Engineer: What surface does this nanobody cover on its target, a DUF2653 family protein?

The target sequence: MEKLIIPEQDIINALCVLVSRKERVEPEDVEVELLYDDVNGYHAEAFTNGSKQNLQTYHLIEALRSWLKDYLNIDPFAAGIQLQIDDEQGMVAVIH

The starting nanobody: ELQLVESGGGLVQAGGSLTVSCAASGRPIPRFTMGWSRQAPGKERELVAVILWNGNTEYADTVKGRFTISRDNAKNTLYLQMNSLKPEDTAMYYCAALTNNGTAREYWGQGTQVTVSG

Here is the predicted structure of the unmutated complex.
């Protein structure tokens, strides 16, 4: 089975879509910064309308699920989603 | 390898209470974000409750005030206490665990059926 690699920009795009739905703004109005450290693990910050919200690892996974379903037409529960750091590409998601 | 097994589902009358459990084996759960999701017939799986590695909890609006997520790290077990049950709570309930660092991945249980009759 071929695996699919979701690049960093598409993880950001998925989060922009997720947050835009929650905040009732356009995805283009959302700024996202992906973060990784040994204490917090995979997380992100989203900025909308002058406010900031912190996104935990599970938010990243939920955003990717919606992205797989809505934009790639992939069953998000038949595929496994894995986050990792690539030395060259930064944060990526691997879909099995 | 972490394995998750749900139990405690069953048939319950509307207005009643039920606790479902998720026994974890293979790895200790304190460093995981844990959660419950549910899937009703013909509907998409939805996140119901989350407990973070630091103990903070979050709930779907549809269950706030009625459901309580908790875990017992000594027993390596996650719980969902469901009170004031409604027919719309009928679903297969799935336990999930997620690592926050390294190679982050999700682990899912097989689910336990909760049926609420009116």
């Amino acid at each position: 089975m071929e695996k699919l690699i979701i690049p960093e920009q598409d993880i950001i795009n998925a989060l922009c879509v997720l947050v835009s739905r929650k905040e009732r703004v356009e995805p283009e109005d959302v700024e996202v910064e992906l973060l990784y450290d040994d204490v917090n693990g995979y997380h992100a910050e989203a900025f909308t309308n002058g406010s900031k919200q912190n996104l935990q690892t599970y938010h990243l996974i939920e955003a990717l699920r919606s992205w797989l379903k809505d934009y790639l037409n992939i069953d998000p529960f038949a595929a496994g989603i894995q986050l990792q750091i690539d030395d060259e590409q930064g944060m990526v998601a691997v879909i099995h | 390898e972490l394995q998750l097994v749900e139990s405690g589902g069953g048939l319950v009358q509307a207005g009643g209470s039920l606790t479902v459990s998720c026994a974890a084996s293979g790895r200790p759960i304190p460093r995981f974000t844990m959660g419950w999701s549910r899937q009703a017939p013909g509907k998409e799986r939805e996140l119901v409750a989350v407990i973070l590695w630091n103990g903070n909890t979050e709930y779907a609006d549809t269950v706030k005030g009625r459901f309580t997520i908790s875990r017992d790290n000594a027993k390596n077990t996650l719980y969902l206490q469901m009170n004031s049950l409604k027919p719309e709570d009928t679903a297969m309930y799935y336990c999930a665990a997620l690592t926050n660092n390294g190679t982050a991945r999700e682990y899912w249980g097989q689910g336990t059926q909760v049926t609420v009759s009116g």

Analyst: It covers a target helix carrying T57, Y58, I61 and R65, strand residues including Y36, Y42 and L83, and nearby loops. Numbering is sequential along each chain, with no antibody scheme. All structures and binding effects here are computed, not measured, and may be mistaken.

Engineer: What does W53V+N100L+G102F do to the nanobody?

Analyst: In CDR2, W53 grazes target V39. In CDR3, N100 hydrogen-bonds to target T57 and the Y42 backbone, while G102's backbone bonds to target Y36 and Y42. The mutant ranks lower than the start. It has no reliable pose, so contacts cannot identify the costly swap.

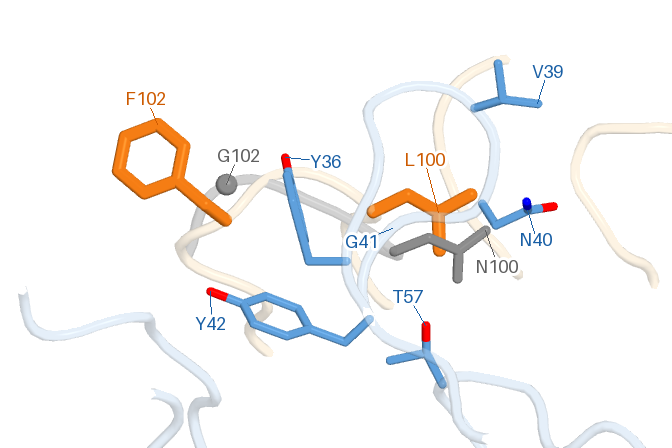
G102F and N100L near target Y36, Y42 and T57, with old side chains gray, new ones orange and target residues blue. Each close-up shows one of several predicted models, with close polar atoms joined by dashes; the text follows the consensus of the predictions, so the two can differ.

Engineer: And T33I, in CDR1?

Analyst: T33 just reaches target Y58. Predicted affinity is essentially unchanged, and the start remains the current lead. I33 brushes target T57 and Y58. Binder N100 gains a hydrogen bond to the target N40 backbone, while binder E106 loses packing against target I61, possibly offsetting it.

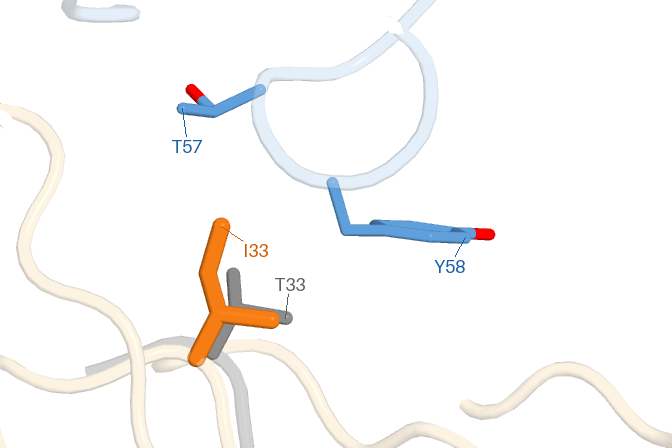
T33I beside target T57 and Y58.

Engineer: What about N101T?

Analyst: N101, in CDR3, rests against target Y36. The swap is favored by the calculation and gives the new lead. T101 makes only light contact with target Y36, D37, D38, G41 and Y42, which doesn't explain the gain. Its branched side chain might steady the loop.

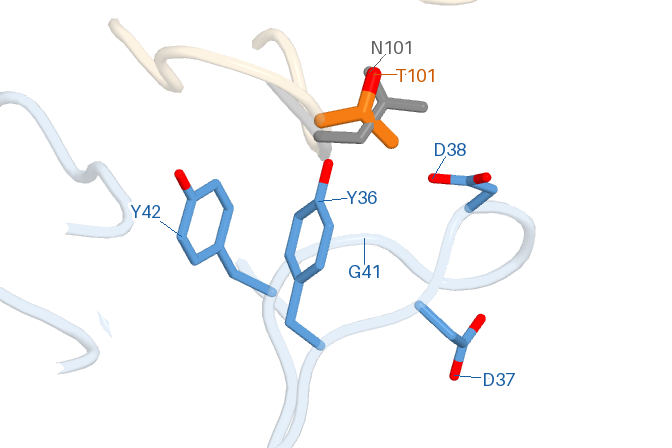
N101T among target Y36, D38 and Y42.

Engineer: How does L52Y+N100T fare?

Analyst: L52, in CDR2, lies against target Q56 and Y58. Binder N100 packs against target T57 and pairs backbones with Y42. Predicted affinity decreases sharply, and no dependable pose emerges. Tyrosine could crowd the helix, or threonine could distort the pairing.

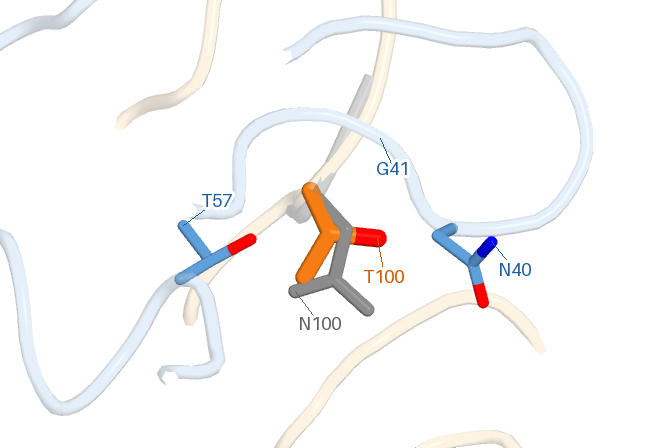
N100T near target N40, G41 and T57.

Engineer: And L52D alone?

Analyst: It replaces the same leucine against target Q56 and Y58. The mutant underperforms the current lead in silico. D52 only skims Q56, although binder E58 gains a hydrogen bond to target H59. A short, charged side chain probably cannot replace leucine's nonpolar cover over the tyrosine ring.

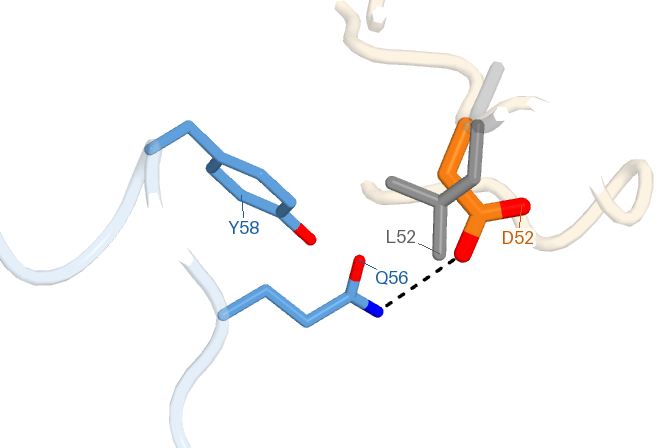
L52D beside target Q56 and Y58.

Engineer: What happens with T33M+T101N?

Analyst: T33 grazes target Y58, and binder T101 sits lightly on the target loop around D38. This pair ranks far lower, with no trustworthy pose. Restoring asparagine undoes a favored swap, and methionine's length may add to the cost.

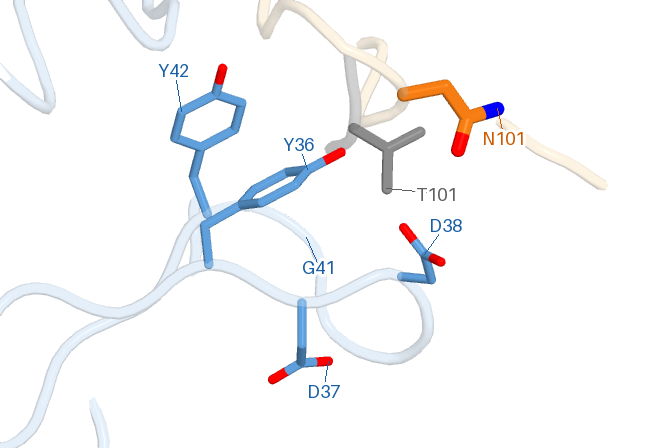
T101N among target Y36, D38 and Y42.

Engineer: What about T33I with T101 in place?

Analyst: T33 again has only marginal contact with target Y58. The mutant ranks about level and is not kept. I33 now packs against that tyrosine, but the extra contact apparently adds little.

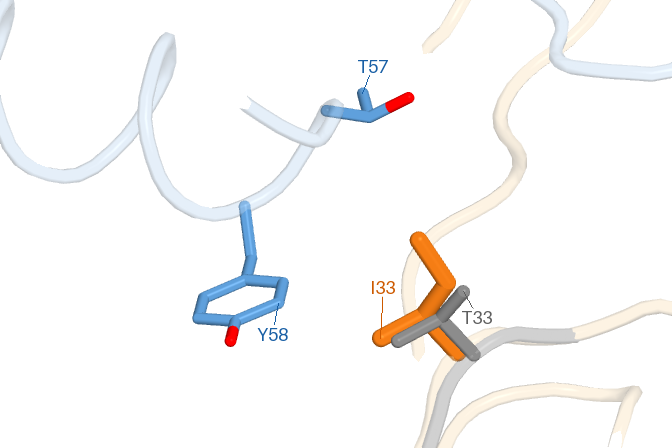
T33I next to target T57 and Y58.

Engineer: And L98W?

Analyst: L98, in CDR3, nestles against target T57, Y58 and I61. The swap is predicted to impair binding. W98 keeps only the packing on Y58, which binder T33 now also presses against. Leucine likely fits this stretch of helix more closely than a broad, rigid ring.

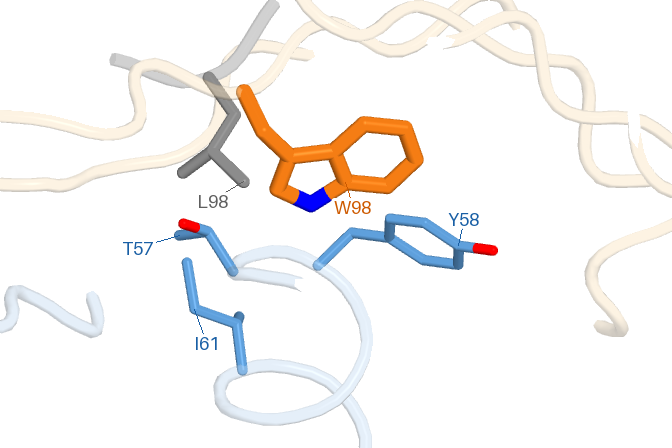
L98W against target T57, Y58 and I61.

Engineer: How about L98H+T101I?

Analyst: L98 covers that same helical patch, while T101 skims the target loop around D38. The calculation strongly disfavors the mutant and leaves its placement uncertain. Polar histidine may suit the patch poorly, but isoleucine's share is unknown.

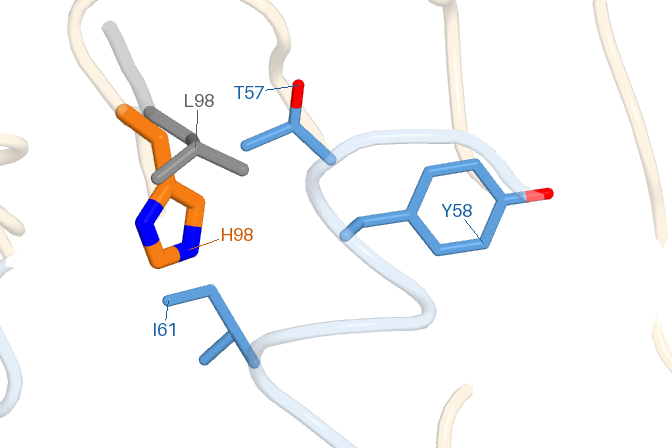
L98H by target T57, Y58 and I61, overlaid on the current lead's pose.

Engineer: What does V50L+E106L do?

Analyst: V50, in CDR2, contacts target Y58. E106, in CDR3, lies against target I61 and forms a salt bridge with R65. Predicted affinity decreases greatly, with no reliable pose. Losing the charge pair or crowding the tyrosine could each contribute.

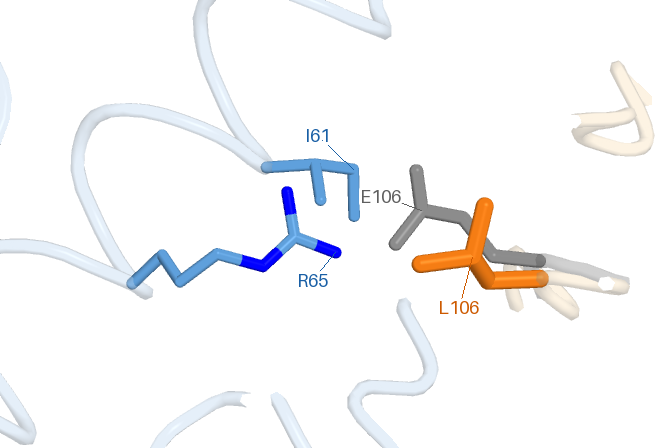
E106L by target I61 and R65, overlaid on the current lead's pose.

Engineer: And E58D?

Analyst: The binder's E58, in CDR2, hydrogen-bonds to the target's Y58. The mutant outperforms the current lead in silico and replaces it. D58 makes the same bond, so the contacts offer no explanation. A shorter acid may give up less flexibility in forming it.

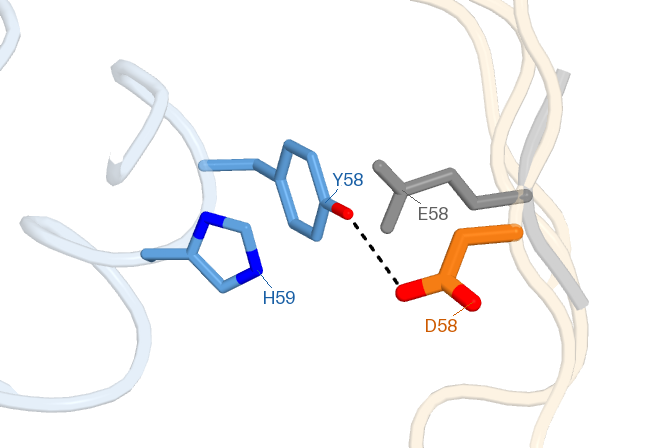
E58D near target Y58 and H59.

Engineer: What about T33N+D58L?

Analyst: Both sit by target Y58, with binder T33 grazing it and D58 hydrogen-bonding to it. The mutant ranks much lower and cannot be placed with confidence. Leucine's side chain cannot hydrogen-bond, a plausible cause, though T33N may matter too.

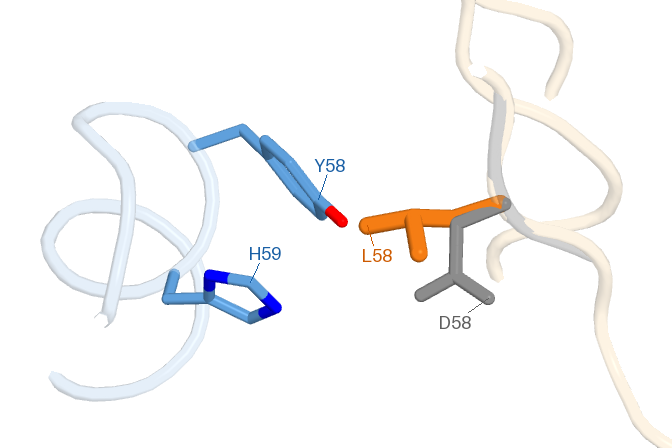
D58L by target Y58 and H59, overlaid on the current lead's pose.

Engineer: How does W53I compare?

Analyst: In the current lead, W53 leans on target V39. The calculation is about neutral, so the lead stands. I53 has no persistent target contact, suggesting that the tryptophan's packing is dispensable.

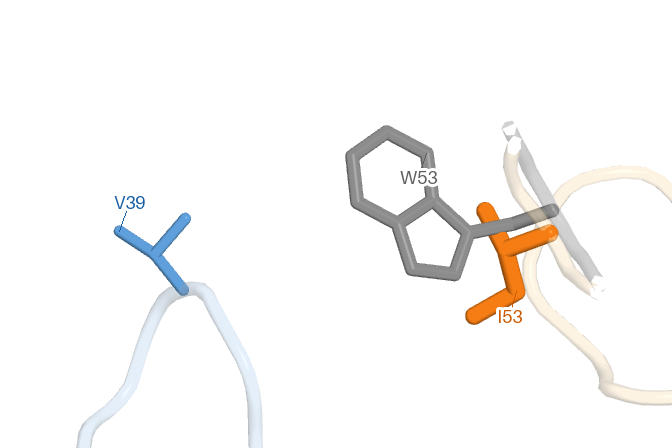
W53I near target V39.

Engineer: And the combination T33I+W53I?

Analyst: T33 brushes target Y58, and W53 rests on target V39. Predicted affinity increases, and both swaps are carried forward. I33 just reaches target T57, while I53 holds no steady contact. Neither swap helped alone in earlier mutants, and the contacts don't account for the joint gain.

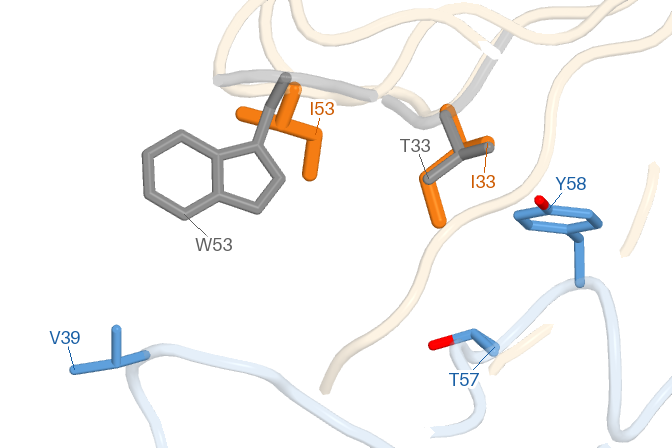
T33I and W53I with target V39, T57 and Y58.

Engineer: What about T99D+R105P, in CDR3?

Analyst: T99 lightly touches target T57, and R105 lies against target Q82. The pair is predicted to impair binding severely, and no convincing pose results. Proline may bend the loop unfavorably, or the new acid may be costly to bury.

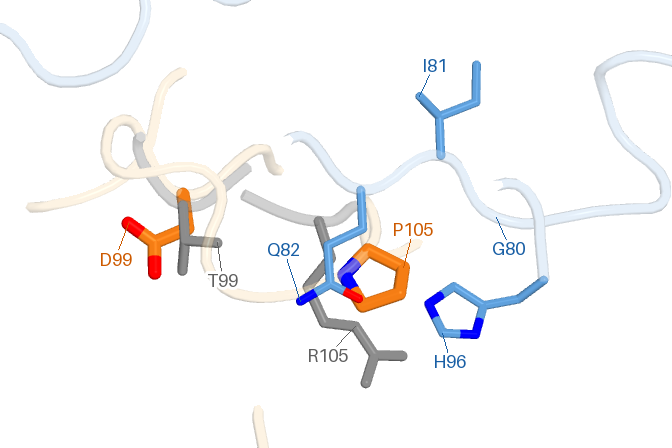
R105P and T99D with target G80, I81 and Q82.

Engineer: How does P30S+T101V+A104T do?

Analyst: P30, in CDR1, has no stable target contact, and T101 skims the target loop around D38. A104, in CDR3, packs against target Y42 and L83 and pairs backbones with L83. The mutant ranks higher and becomes the current lead.

S30 still makes no steady contact, while V101 packs against target D38. T104 keeps alanine's contacts and adds hydrogen bonds from its backbone to target Q82 and from its hydroxyl to the L83 backbone. A snugger CDR3 is a reasonable inference, but no swap can be credited individually.

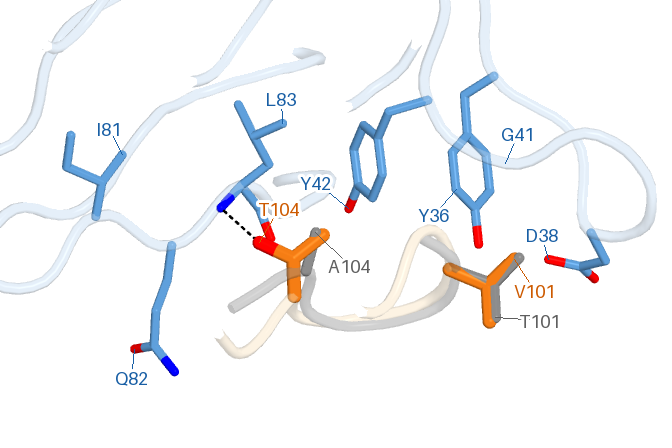
A104T and T101V with target D38, Y42, Q82 and L83.

Engineer: And I33Q+N100L?

Analyst: I33 grazes target T57 and Y58, while binder N100 meets target T57 and pairs backbones with Y42. The mutant underperforms by a wide margin in silico. Yet L100 keeps both contacts, and Q33 hydrogen-bonds to the target Y58 backbone, so the contacts leave the drop unexplained. Asparagine may help shape CDR3, though it is never swapped alone.

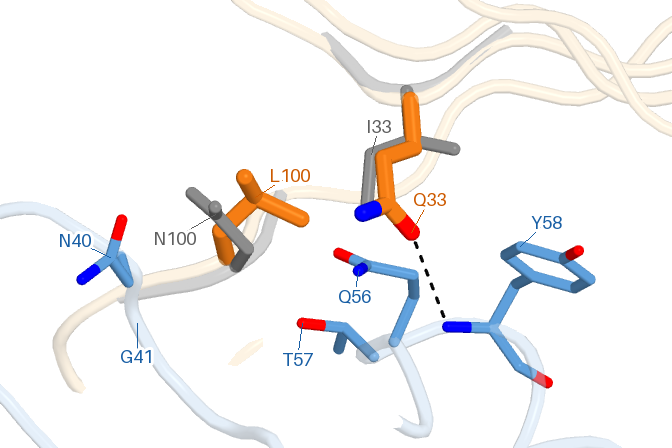
N100L and I33Q with target N40, T57 and Y58.

Engineer: What about V50Y+L52H+T104Q?

Analyst: V50 and L52 cover target Y58, with L52 also meeting Q56. Binder T104 sits against target Y42 and L83 and hydrogen-bonds along the Q82–L83 strand. The mutant is heavily disfavored by the calculation, with no dependable pose. Larger or more polar side chains may not fit these close contacts.

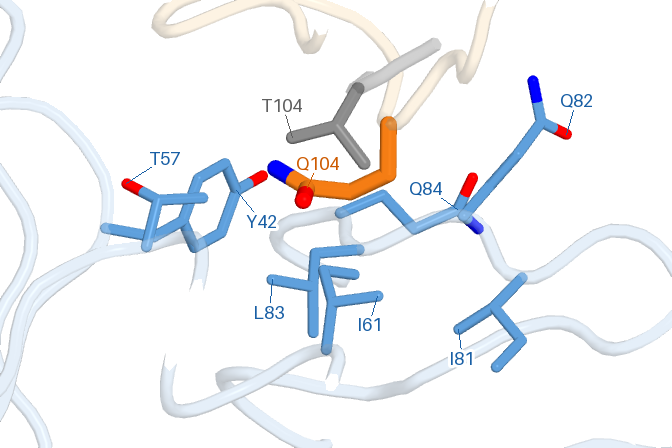
T104Q by target Y42, Q82 and L83, overlaid on the current lead's pose.

Engineer: Which design ranks highest overall?

Analyst: The one carrying P30S+T33I+W53I+E58D+N101V+A104T relative to the start. It ranks far higher than the start, and its interface is confidently predicted.

Its sequence: ELQLVESGGGLVQAGGSLTVSCAASGRPISRFIMGWSRQAPGKERELVAVILINGNTDYADTVKGRFTISRDNAKNTLYLQMNSLKPEDTAMYYCAALTNVGTTREYWGQGTQVTVSG

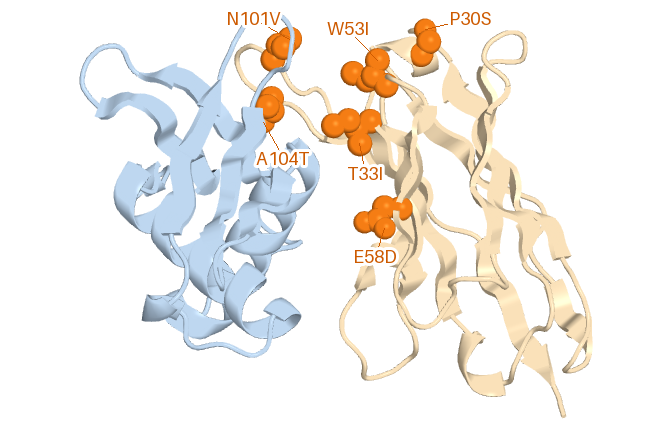
The whole final complex, with the target pale blue, the binder pale orange and side chains that differ from the start as orange spheres.

Engineer: So what does this target want from a binder?

Analyst: The predictions favor surrounding target Y58 with moderately sized aliphatic side chains, the binder's L47, V50, L52 and L98, plus a short acid at binder position 58 for the hydrogen bond.

In CDR3, they favor backbone bonds from N100 to target Y42, from G102 to target Y36 and Y42, and from position 104 to target L83. Small branched residues appear to suit binder positions 101 and 104. Isoleucines at binder positions 33 and 53 are favored together despite scant contact.

The top design also keeps salt bridges from E44 to target K69 and from E106 to target R65, with framework R45 and W108 against target F77, although no mutant isolates their value.

The clearest things to avoid are aspartate at binder position 52 and tryptophan at 98, each predicted to impair binding on its own. Combinations that replace N100, enlarge V50, remove the acid at 58 or 106, or put proline at 105 are also disfavored, but there the blame cannot be assigned to one swap.